# Minibinder substitutions against a bacterial HTH merR-type domain-containing protein

Target sequence: MEYSIGEFSKLTGFSIHTLRYYEQEGLIAPERNSGNRRCYSDKDLTWIAFIKRLKDTGMPVREIKHYAELRAAGDSTLSDRMEMLVQHRQALNEQIARLQEHKIKLDEKIEFYRNEIECVNTKGAGYPAPPY

Starting binder sequence: SNSPIATDARLMLLEQVDDWAASKFIEITANEDEDGDGLSEEEKAANAAGIAKLRVVRDGMLAAVDAFIESLSDEEVDKRFFQ

This is the structural model for those sequences.
Amino acid sequence: MEYSIGEFSKLTGFSIHTLRYYEQEGLIAPERNSGNRRCYSDKDLTWIAFIKRLKDTGMPVREIKHYAELRAAGDSTLSDRMEMLVQHRQALNEQIARLQEHKIKLDEKIEFYRNEIECVNTKGAGYPAPPY
Amino acid sequence: SNSPIATDARLMLLEQVDDWAASKFIEITANEDEDGDGLSEEEKAANAAGIAKLRVVRDGMLAAVDAFIESLSDEEVDKRFFQ
Repeated sequence: MEYSIGEFSKLTGFSIHTLRYYEQEGLIAPERNSGNRRCYSDKDLTWIAFIKRLKDTGMPVREIKHYAELRAAGDSTLSDRMEMLVQHRQALNEQIARLQEHKIKLDEKIEFYRNEIECVNTKGAGYPAPPY
Repeated sequence: SNSPIATDARLMLLEQVDDWAASKFIEITANEDEDGDGLSEEEKAANAAGIAKLRVVRDGMLAAVDAFIESLSDEEVDKRFFQ
């Protein structure tokens, strides 16, 4: 299946502007048809979905570009690519751990308000609500 | 060089540089249609020159982010970015 840049933008959720930038930076490489229009394939869909996951989990564009260069070089770089993803996973795990700590603090605050509301309800109506 | 707190601060700054660069690319190429057509050879050369300058500036900003974060202790990173 071949897609125009407009169709590919709708399917992937990337703006046309972002797709052009990614092409300029070498992250994607669509073909051009005889009318000099960009043509994207189903392989491009799979590839850009992977790029999106890397971007959404915080990989900088310069690292994604390096990964794309290694991929283009073929099977000789499989170990290098895996090592990049292992390092990225480690960074992501550390971010998850910090977010979980923040969630613990938030849960403590929610529990504080739950107890305050219970206290107000058992002691009588008419107490003012917390200011936020 | 790569404590979790320093890594978080670095990634925050790198994302800002990446977003800035994408925005500037859009400005430089605003005279193109969606397939990159519709330019004279002079306009193509001007756009290419603008993109080349953008890359030099972006790469300098990326290097400056790396050097700045590397120069800070974890305490300094925490103070500047998270307090």

All structures and binding effects described here are computed predictions, not measurements.

## Candidate 1: F25Y/D37V

The starting binder is the first template, the design to which substitutions are applied, and it cannot be placed reliably on the target. What happens when its F25, in helix 1, gains a hydroxyl and its loop residue D37 becomes valine?

Result: The pair ranks worse and is dropped. Its placement is also uncertain, so contacts offer no explanation, and neither substitution can be singled out.

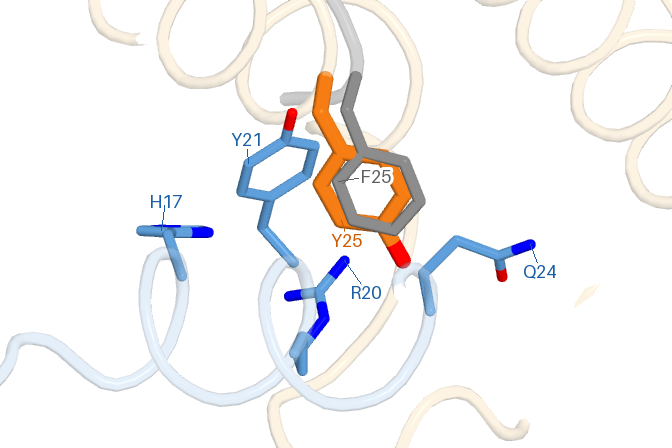
F25Y is shown with the old side chain in gray, the new one in orange, and target H17, R20, Y21 and Q24 in blue. The close-ups each come from a single predicted structure, whose polar contacts are dashed; the text follows the consensus of the predictions, so the two can differ.

## Candidate 2: L11Q/R58V

Binder L11 sits in helix 1 and R58 in helix 2, neither with assignable contacts. How does the design fare when the first becomes polar and the second loses its charge?

Result: Binding is predicted to weaken, and the template stays. With no dependable model of the complex, the cost could lie at either position or both.

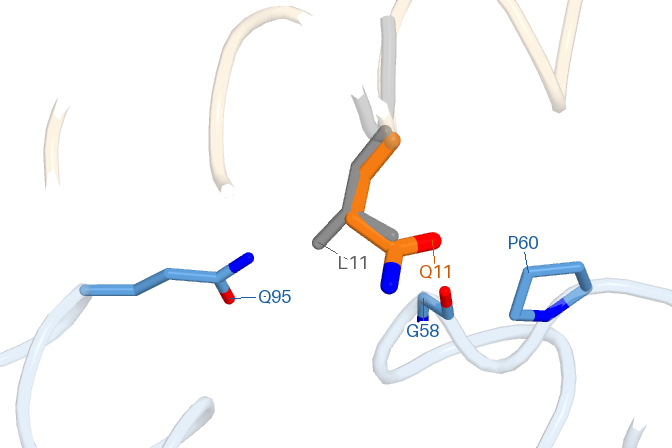
L11Q is shown with target G58, P60 and Q95.

## Candidate 3: E34L

E34 is an acidic binder loop residue whose partners are unknown in this template. What does a hydrophobic leucine do in its place?

Result: E34L ranks worse and is set aside. The binder still has no clear placement. The loop may prefer a charged side chain here, but there are no contacts to confirm that.

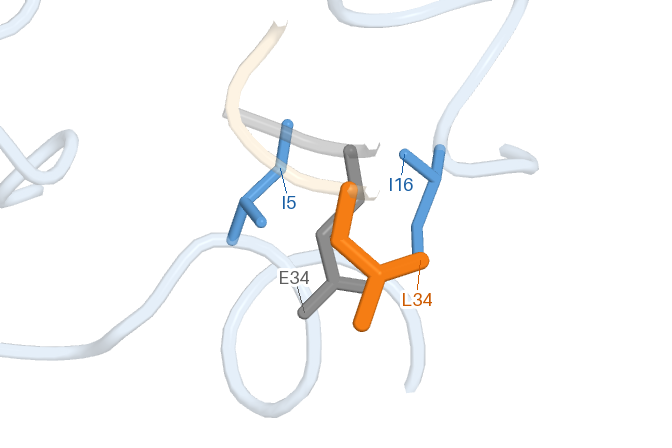
E34L appears with target I5 and I16.

## Candidate 4: F25W

Binder F25, in helix 1, has no contacts that can be trusted in this template. What follows from enlarging its ring to tryptophan?

Result: This candidate ranks better and becomes the template. The binder now takes a defined position, with W25 resting against target R20, Y21 and Q24. The broad indole probably helps by covering the tyrosine ring and the nonpolar stems of its neighbours.

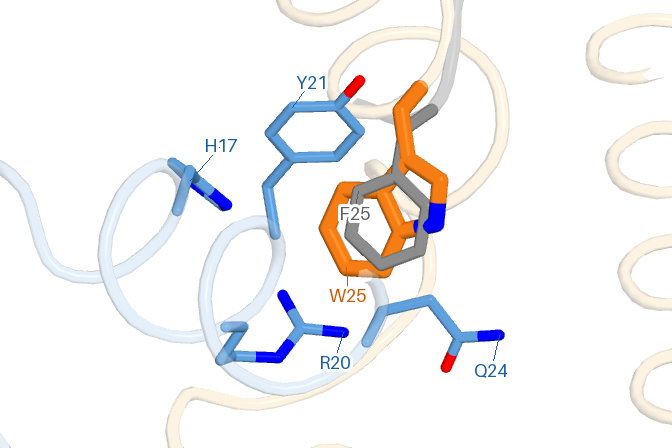
F25W is shown among target H17, R20, Y21 and Q24.

## Candidate 5: T29E

One turn along helix 1 from W25, binder T29 only grazes target R20. How does a longer, negatively charged glutamate fare there?

Result: It ranks far worse and is not kept. The complex loses its defined arrangement, leaving the cause unclear. A nearby opposite charge is evidently no guarantee of a useful salt bridge.

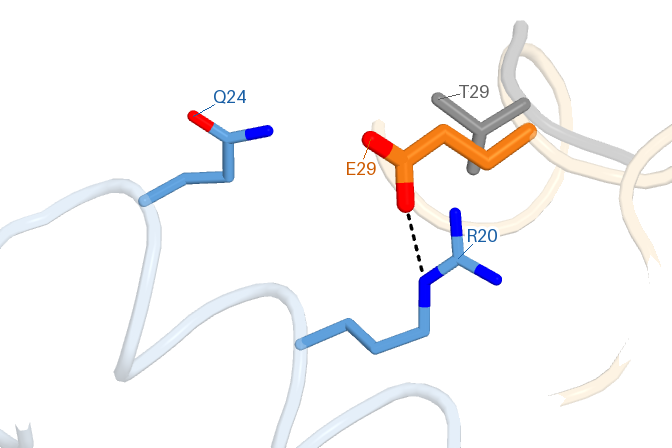
T29E is drawn with target R20 and Q24.

## Candidate 6: D18L

Binder D18, in helix 1, lies against target V61 and hydrogen-bonds to its backbone. What is the effect of leucine, similar in shape but nonpolar?

Result: D18L is predicted to weaken binding greatly and is discarded. No reliable placement remains. Leucine's side chain cannot accept a hydrogen bond, which suggests that the backbone bond matters more here than extra nonpolar surface beside the valine.

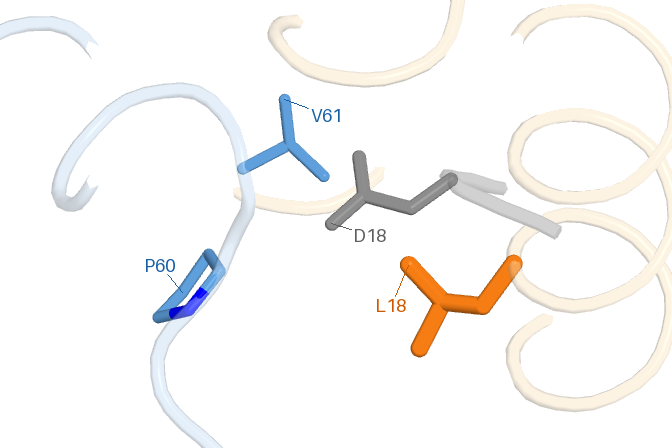
D18L is overlaid on the earlier design's pose, with target P60 and V61.

## Candidate 7: D37Y

In this template, binder loop residue D37 has no consistent contact with the target. Does a bulky tyrosine change the ranking?

Result: The candidate ranks far worse, and the template stands. Its placement becomes uncertain, which no lost D37 contact explains. Aspartate often stabilizes turns, so it may help shape this glycine-containing loop; the setback with F25Y/D37V is compatible with that idea.

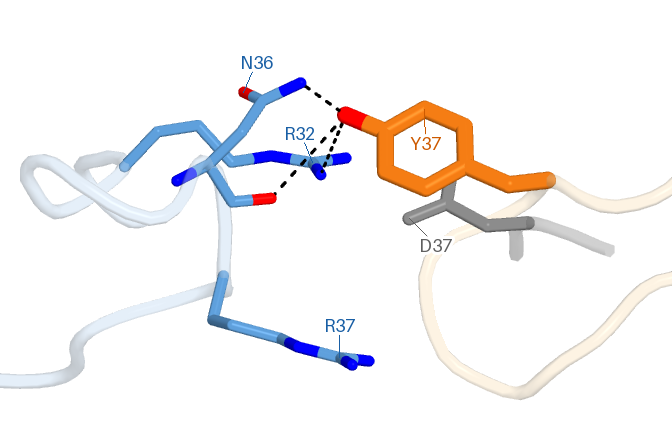
D37Y is shown with target R32, N36 and R37.

## Candidate 8: G60A

Binder G60 lies in helix 2 and makes no lasting target contact. What comes of alanine, which adds a single methyl group?

Result: G60A ranks worse, so glycine stays. Alanine does not engage the target either, and the contacts give no reason. Although alanine usually suits helices, its methyl might crowd the binder's own fold here.

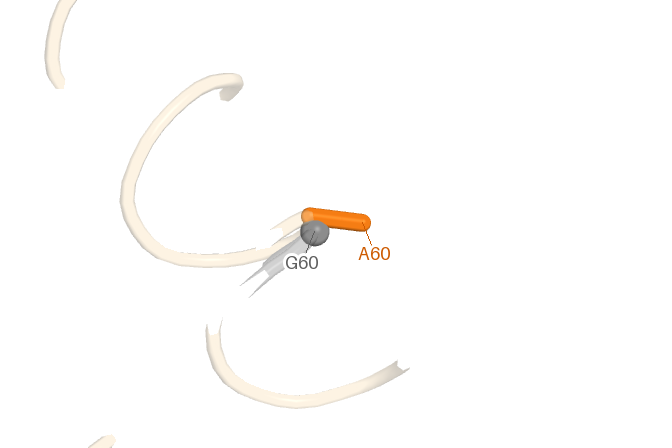
G60A is shown with no target residue close enough to draw.

## Candidate 9: W25Y

Binder W25 covers target R20, Y21 and Q24. How does tyrosine, a smaller aromatic with a polar tip, compare?

Result: Predicted binding weakens, and W25 is retained. The binder no longer settles into a clear position. Tyrosine may cover less of the patch while bringing in a hydroxyl that lacks a partner.

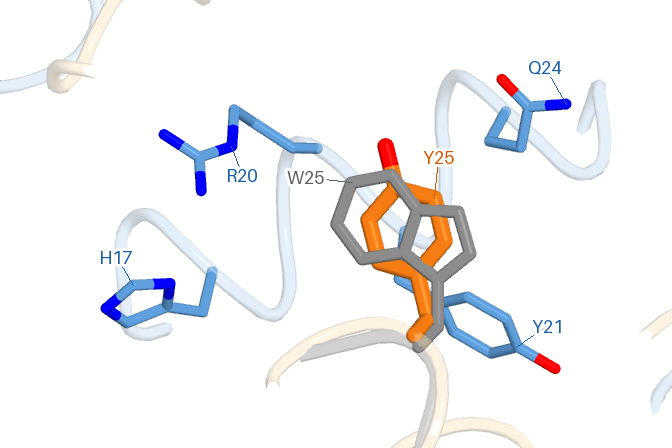
W25Y appears with target H17, R20, Y21 and Q24.

## Candidate 10: E34D

Binder loop residue E34 now rests against target I5 and I16. What if it is shortened by one carbon while keeping its charge?

Result: The ranking is about the same, and the template keeps E34. D34 touches only I16 of that target pair, but its backbone hydrogen-bonds to target R38. Binder D35 also gains hydrogen bonds, from its backbone to target R32 and to the backbone of target R38. These may offset the lost packing. Together with E34L, this suggests that acidity or polarity matters more than length.

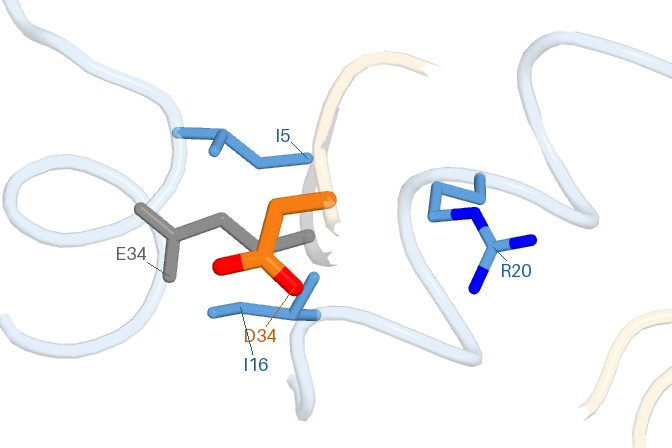
E34D is drawn with target I5, I16 and R20.

## Candidate 11: I26A

Binder I26, in helix 1, presses against target H17. What happens when it is trimmed to alanine?

Result: A large loss of binding is predicted, and I26 stays. The complex can no longer be modelled with confidence. Alanine is probably too short to supply isoleucine's nonpolar contact with the histidine ring.

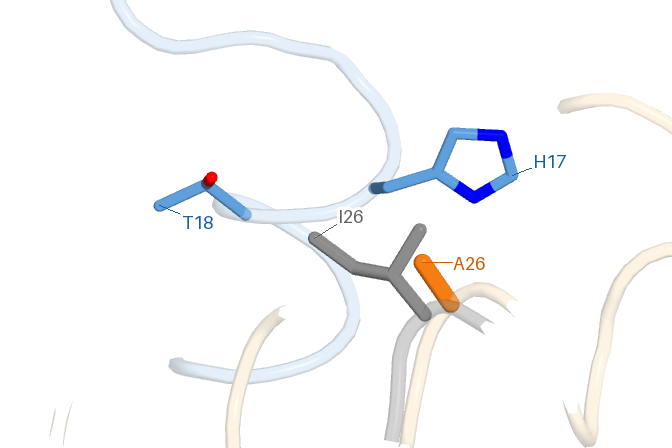
I26A is shown with target H17 and T18.

## Candidate 12: L11N

Binder L11, in helix 1, leans on target P60. How does the polar amide of asparagine fare at this spot?

Result: L11N ranks better and joins F25W in the template. N11 keeps the proline contact and adds a hydrogen bond to the backbone of target G58, the likely source of the gain. The related glutamine appears only alongside R58V in a different template, so the two amides cannot be compared directly.

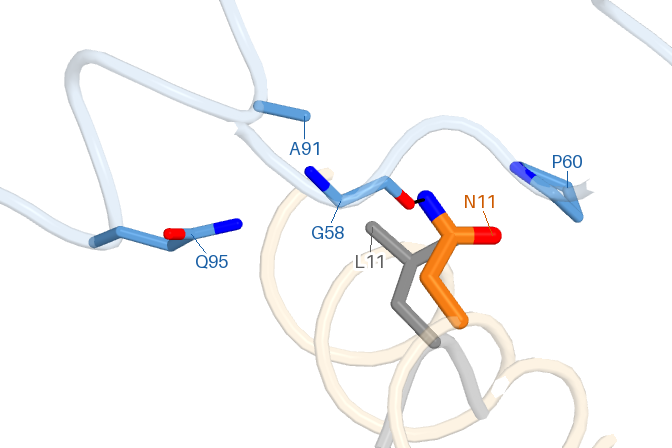
L11N appears with target G58, P60, A91 and Q95.

## Candidate 13: E15R

Binder E15, one turn further along helix 1, has no regular partner on the target. What does reversing its charge do?

Result: The substitution is predicted to strengthen binding and is carried forward. The contacts do not explain why: R15 sits near the similarly charged target K55, and binder D35 loses its packing against target R37. Arginine might instead benefit the binder's own helix, where the acidic D18 and D19 lie one turn away.

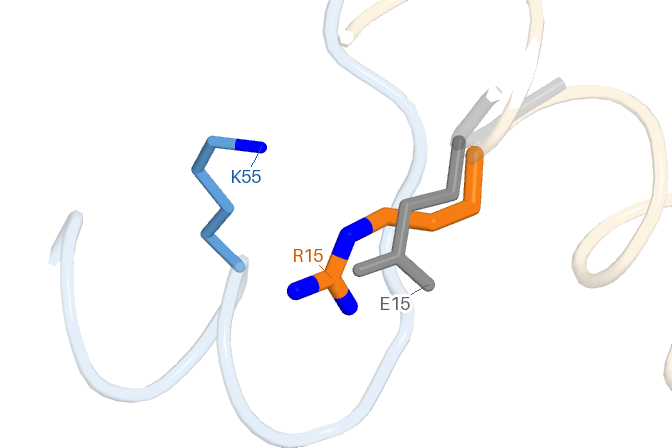
E15R is shown with target K55.

## Candidate 14: A22W

The small binder residue A22, in helix 1, sits against target Y21. What is the effect of a much larger tryptophan?

Result: A22W ranks worse and is left out. W22 keeps the Y21 contact and hydrogen-bonds to target T18. Binder T7 also reaches target A91, and binder R15 bonds to the backbone of target K55, but the salt bridge from binder D19 to that lysine disappears. The bulky ring may shift the helix at a cost the new contacts cannot repay.

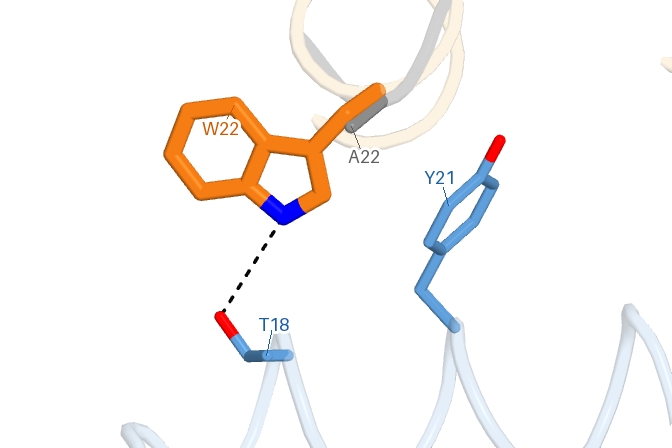
A22W is drawn with target T18 and Y21.

## Candidate 15: D8V/R55E

Binder D8, in helix 1, just brushes target E94 and Q95, while binder R55, in helix 2, forms a salt bridge with target E25. What happens when the first turns hydrophobic and the second acidic?

Result: The pair ranks better, and both substitutions enter the template. V8 nestles against target A91, E94 and Q95, whereas E55 faces a like charge in target E25. Binder I5, T7 and D35 gain packing against target E94, A91 and R37, respectively. A closer fit at the start of helix 1 plausibly outweighs the lost salt bridge, though neither substitution is tested alone.

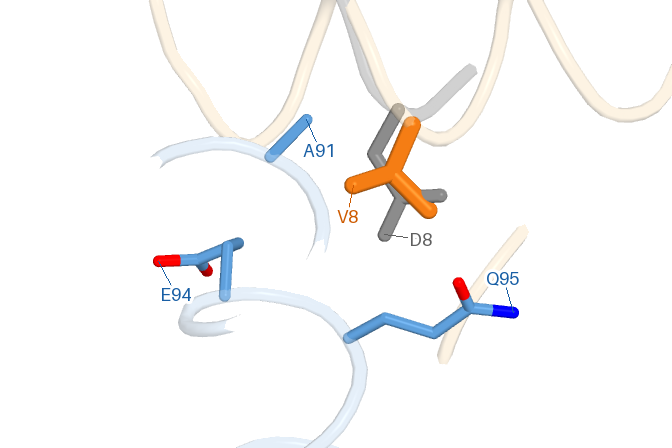
D8V is shown with target A91, E94 and Q95.

## Candidate 16: W25R

Binder W25 still lies across target R20, Y21 and Q24. How does a flexible, positively charged arginine compare?

Result: W25R ranks far worse, leaving the template unchanged. R25 touches target Y21 and Q24 and hydrogen-bonds to the latter, but gives up target R20. The binder loop also loses the E34 backbone bond to target R38 and the D37 salt bridge to target R37. A positive charge is probably a poor substitute for an aromatic face beside a target arginine.

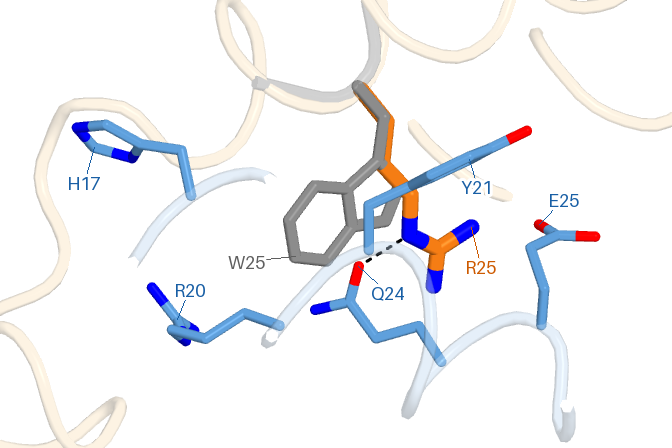
W25R appears with target H17, R20, Y21, Q24 and E25.

## Candidate 17: R15M/W25V

In helix 1, binder R15 lies near target K55, and W25 spans target R20, Y21 and Q24. What do an uncharged methionine and a compact valine do together?

Result: They are predicted to weaken binding, and neither is kept. M15 fits against target K55, G58 and P60, while V25 reaches only target Y21. In the binder loop, E32 gains packing and D33 a backbone hydrogen bond with target R20, and D35 bonds to the backbone of target R38. Reduced coverage at position 25 may outweigh these additions, but the two substitutions' effects cannot be separated.

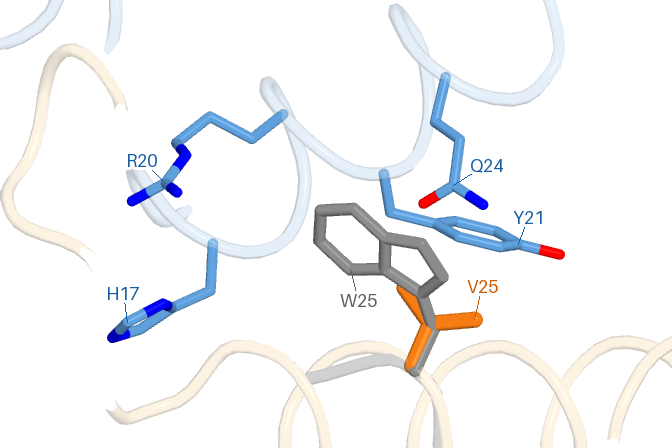
W25V is drawn with target H17, R20, Y21 and Q24.

## Candidate 18: W25F

Binder W25 contacts target R20, Y21 and Q24 in a template that now carries several other substitutions. What happens when the original phenylalanine returns?

Result: Predicted binding is essentially unchanged, and W25 remains. F25 meets the same target residues. The backbones of binder D33 and D35 gain hydrogen bonds to target R20 and R32, respectively, and D35 bonds to the backbone of target R38, while binder L14 loses contact with target R62. Tryptophan's earlier advantage seems to depend on context, perhaps mattering less once other positions help hold helix 1.

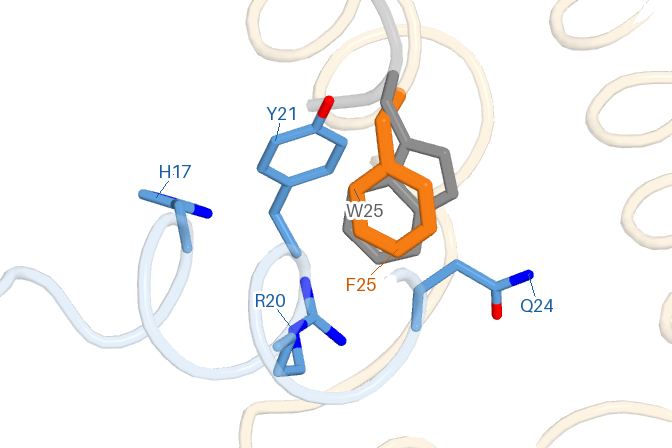
W25F is shown among target H17, R20, Y21 and Q24.

## Candidate 19: E55K

Binder E55, in helix 2, sits close to the negative charge of target E25. What does a positive lysine do here?

Result: E55K ranks about level with the template, which keeps E55. K55 makes only glancing contact with target Q24 and E25 and forms no salt bridge. Charge at this position appears to matter little, which points indirectly to D8V as the useful half of D8V/R55E.

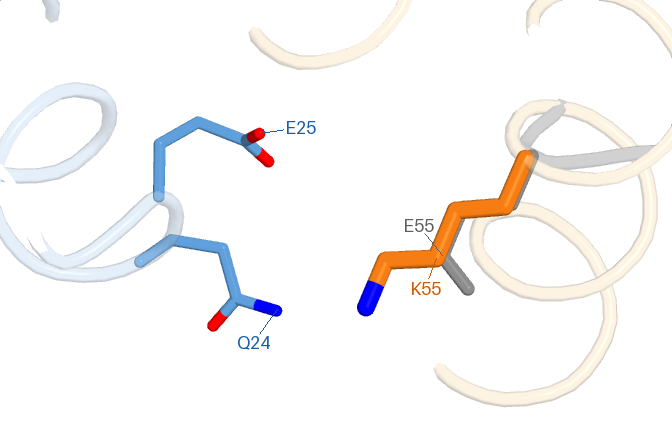
E55K appears with target Q24 and E25.

## The final design: D8V/L11N/E15R/F25W/R55E

Candidate 15 is the best design overall. It ranks far better than the starting binder, and its interface is predicted with confidence.

Final sequence: SNSPIATVARNMLLRQVDDWAASKWIEITANEDEDGDGLSEEEKAANAAGIAKLEVVRDGMLAAVDAFIESLSDEEVDKRFFQ

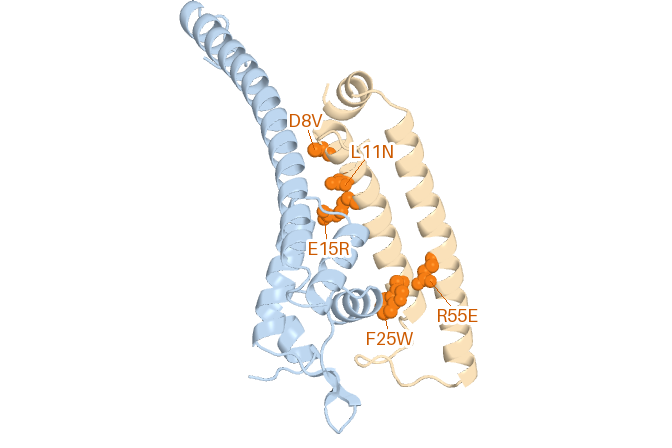
The whole final complex is shown with the target in pale blue, the binder in pale orange, and side chains that differ from the start as orange spheres.

## What the predictions favor against this target

Binder helix 1 carries much of the interface. The predictions favor tryptophan at position 25, or phenylalanine in the final background, over target R20, Y21 and Q24. Nearby, they favor a small A22 against target Y21 and a larger hydrophobic I26 against target H17. Short polar side chains, N11 and D18, suit the backbone of target G58 and V61. Binder V8 appears to suit the target helix at A91, E94 and Q95, and arginine is preferred to glutamate at binder position 15 for reasons that remain unclear.

The binder's acidic loop complements the target's arginines in the model: E32 pairs with target R20, D35 with target R37 and R38, and D37 with target R37. Either acid serves at position 34. Further salt bridges join binder D19, R58, D66 and D78 to target K55, E25, R62 and R98, respectively, though none of these is tested by a single substitution. Binder position 55 tolerates either charge.

The predictions most strongly disfavor D18L, W25R, I26A, T29E and D37Y, and also count against A22W, W25Y, E34L and G60A. They favor preserving the aromatic contact, the bonds to the target's backbone and the acidic loop over simply adding bulk or contacts.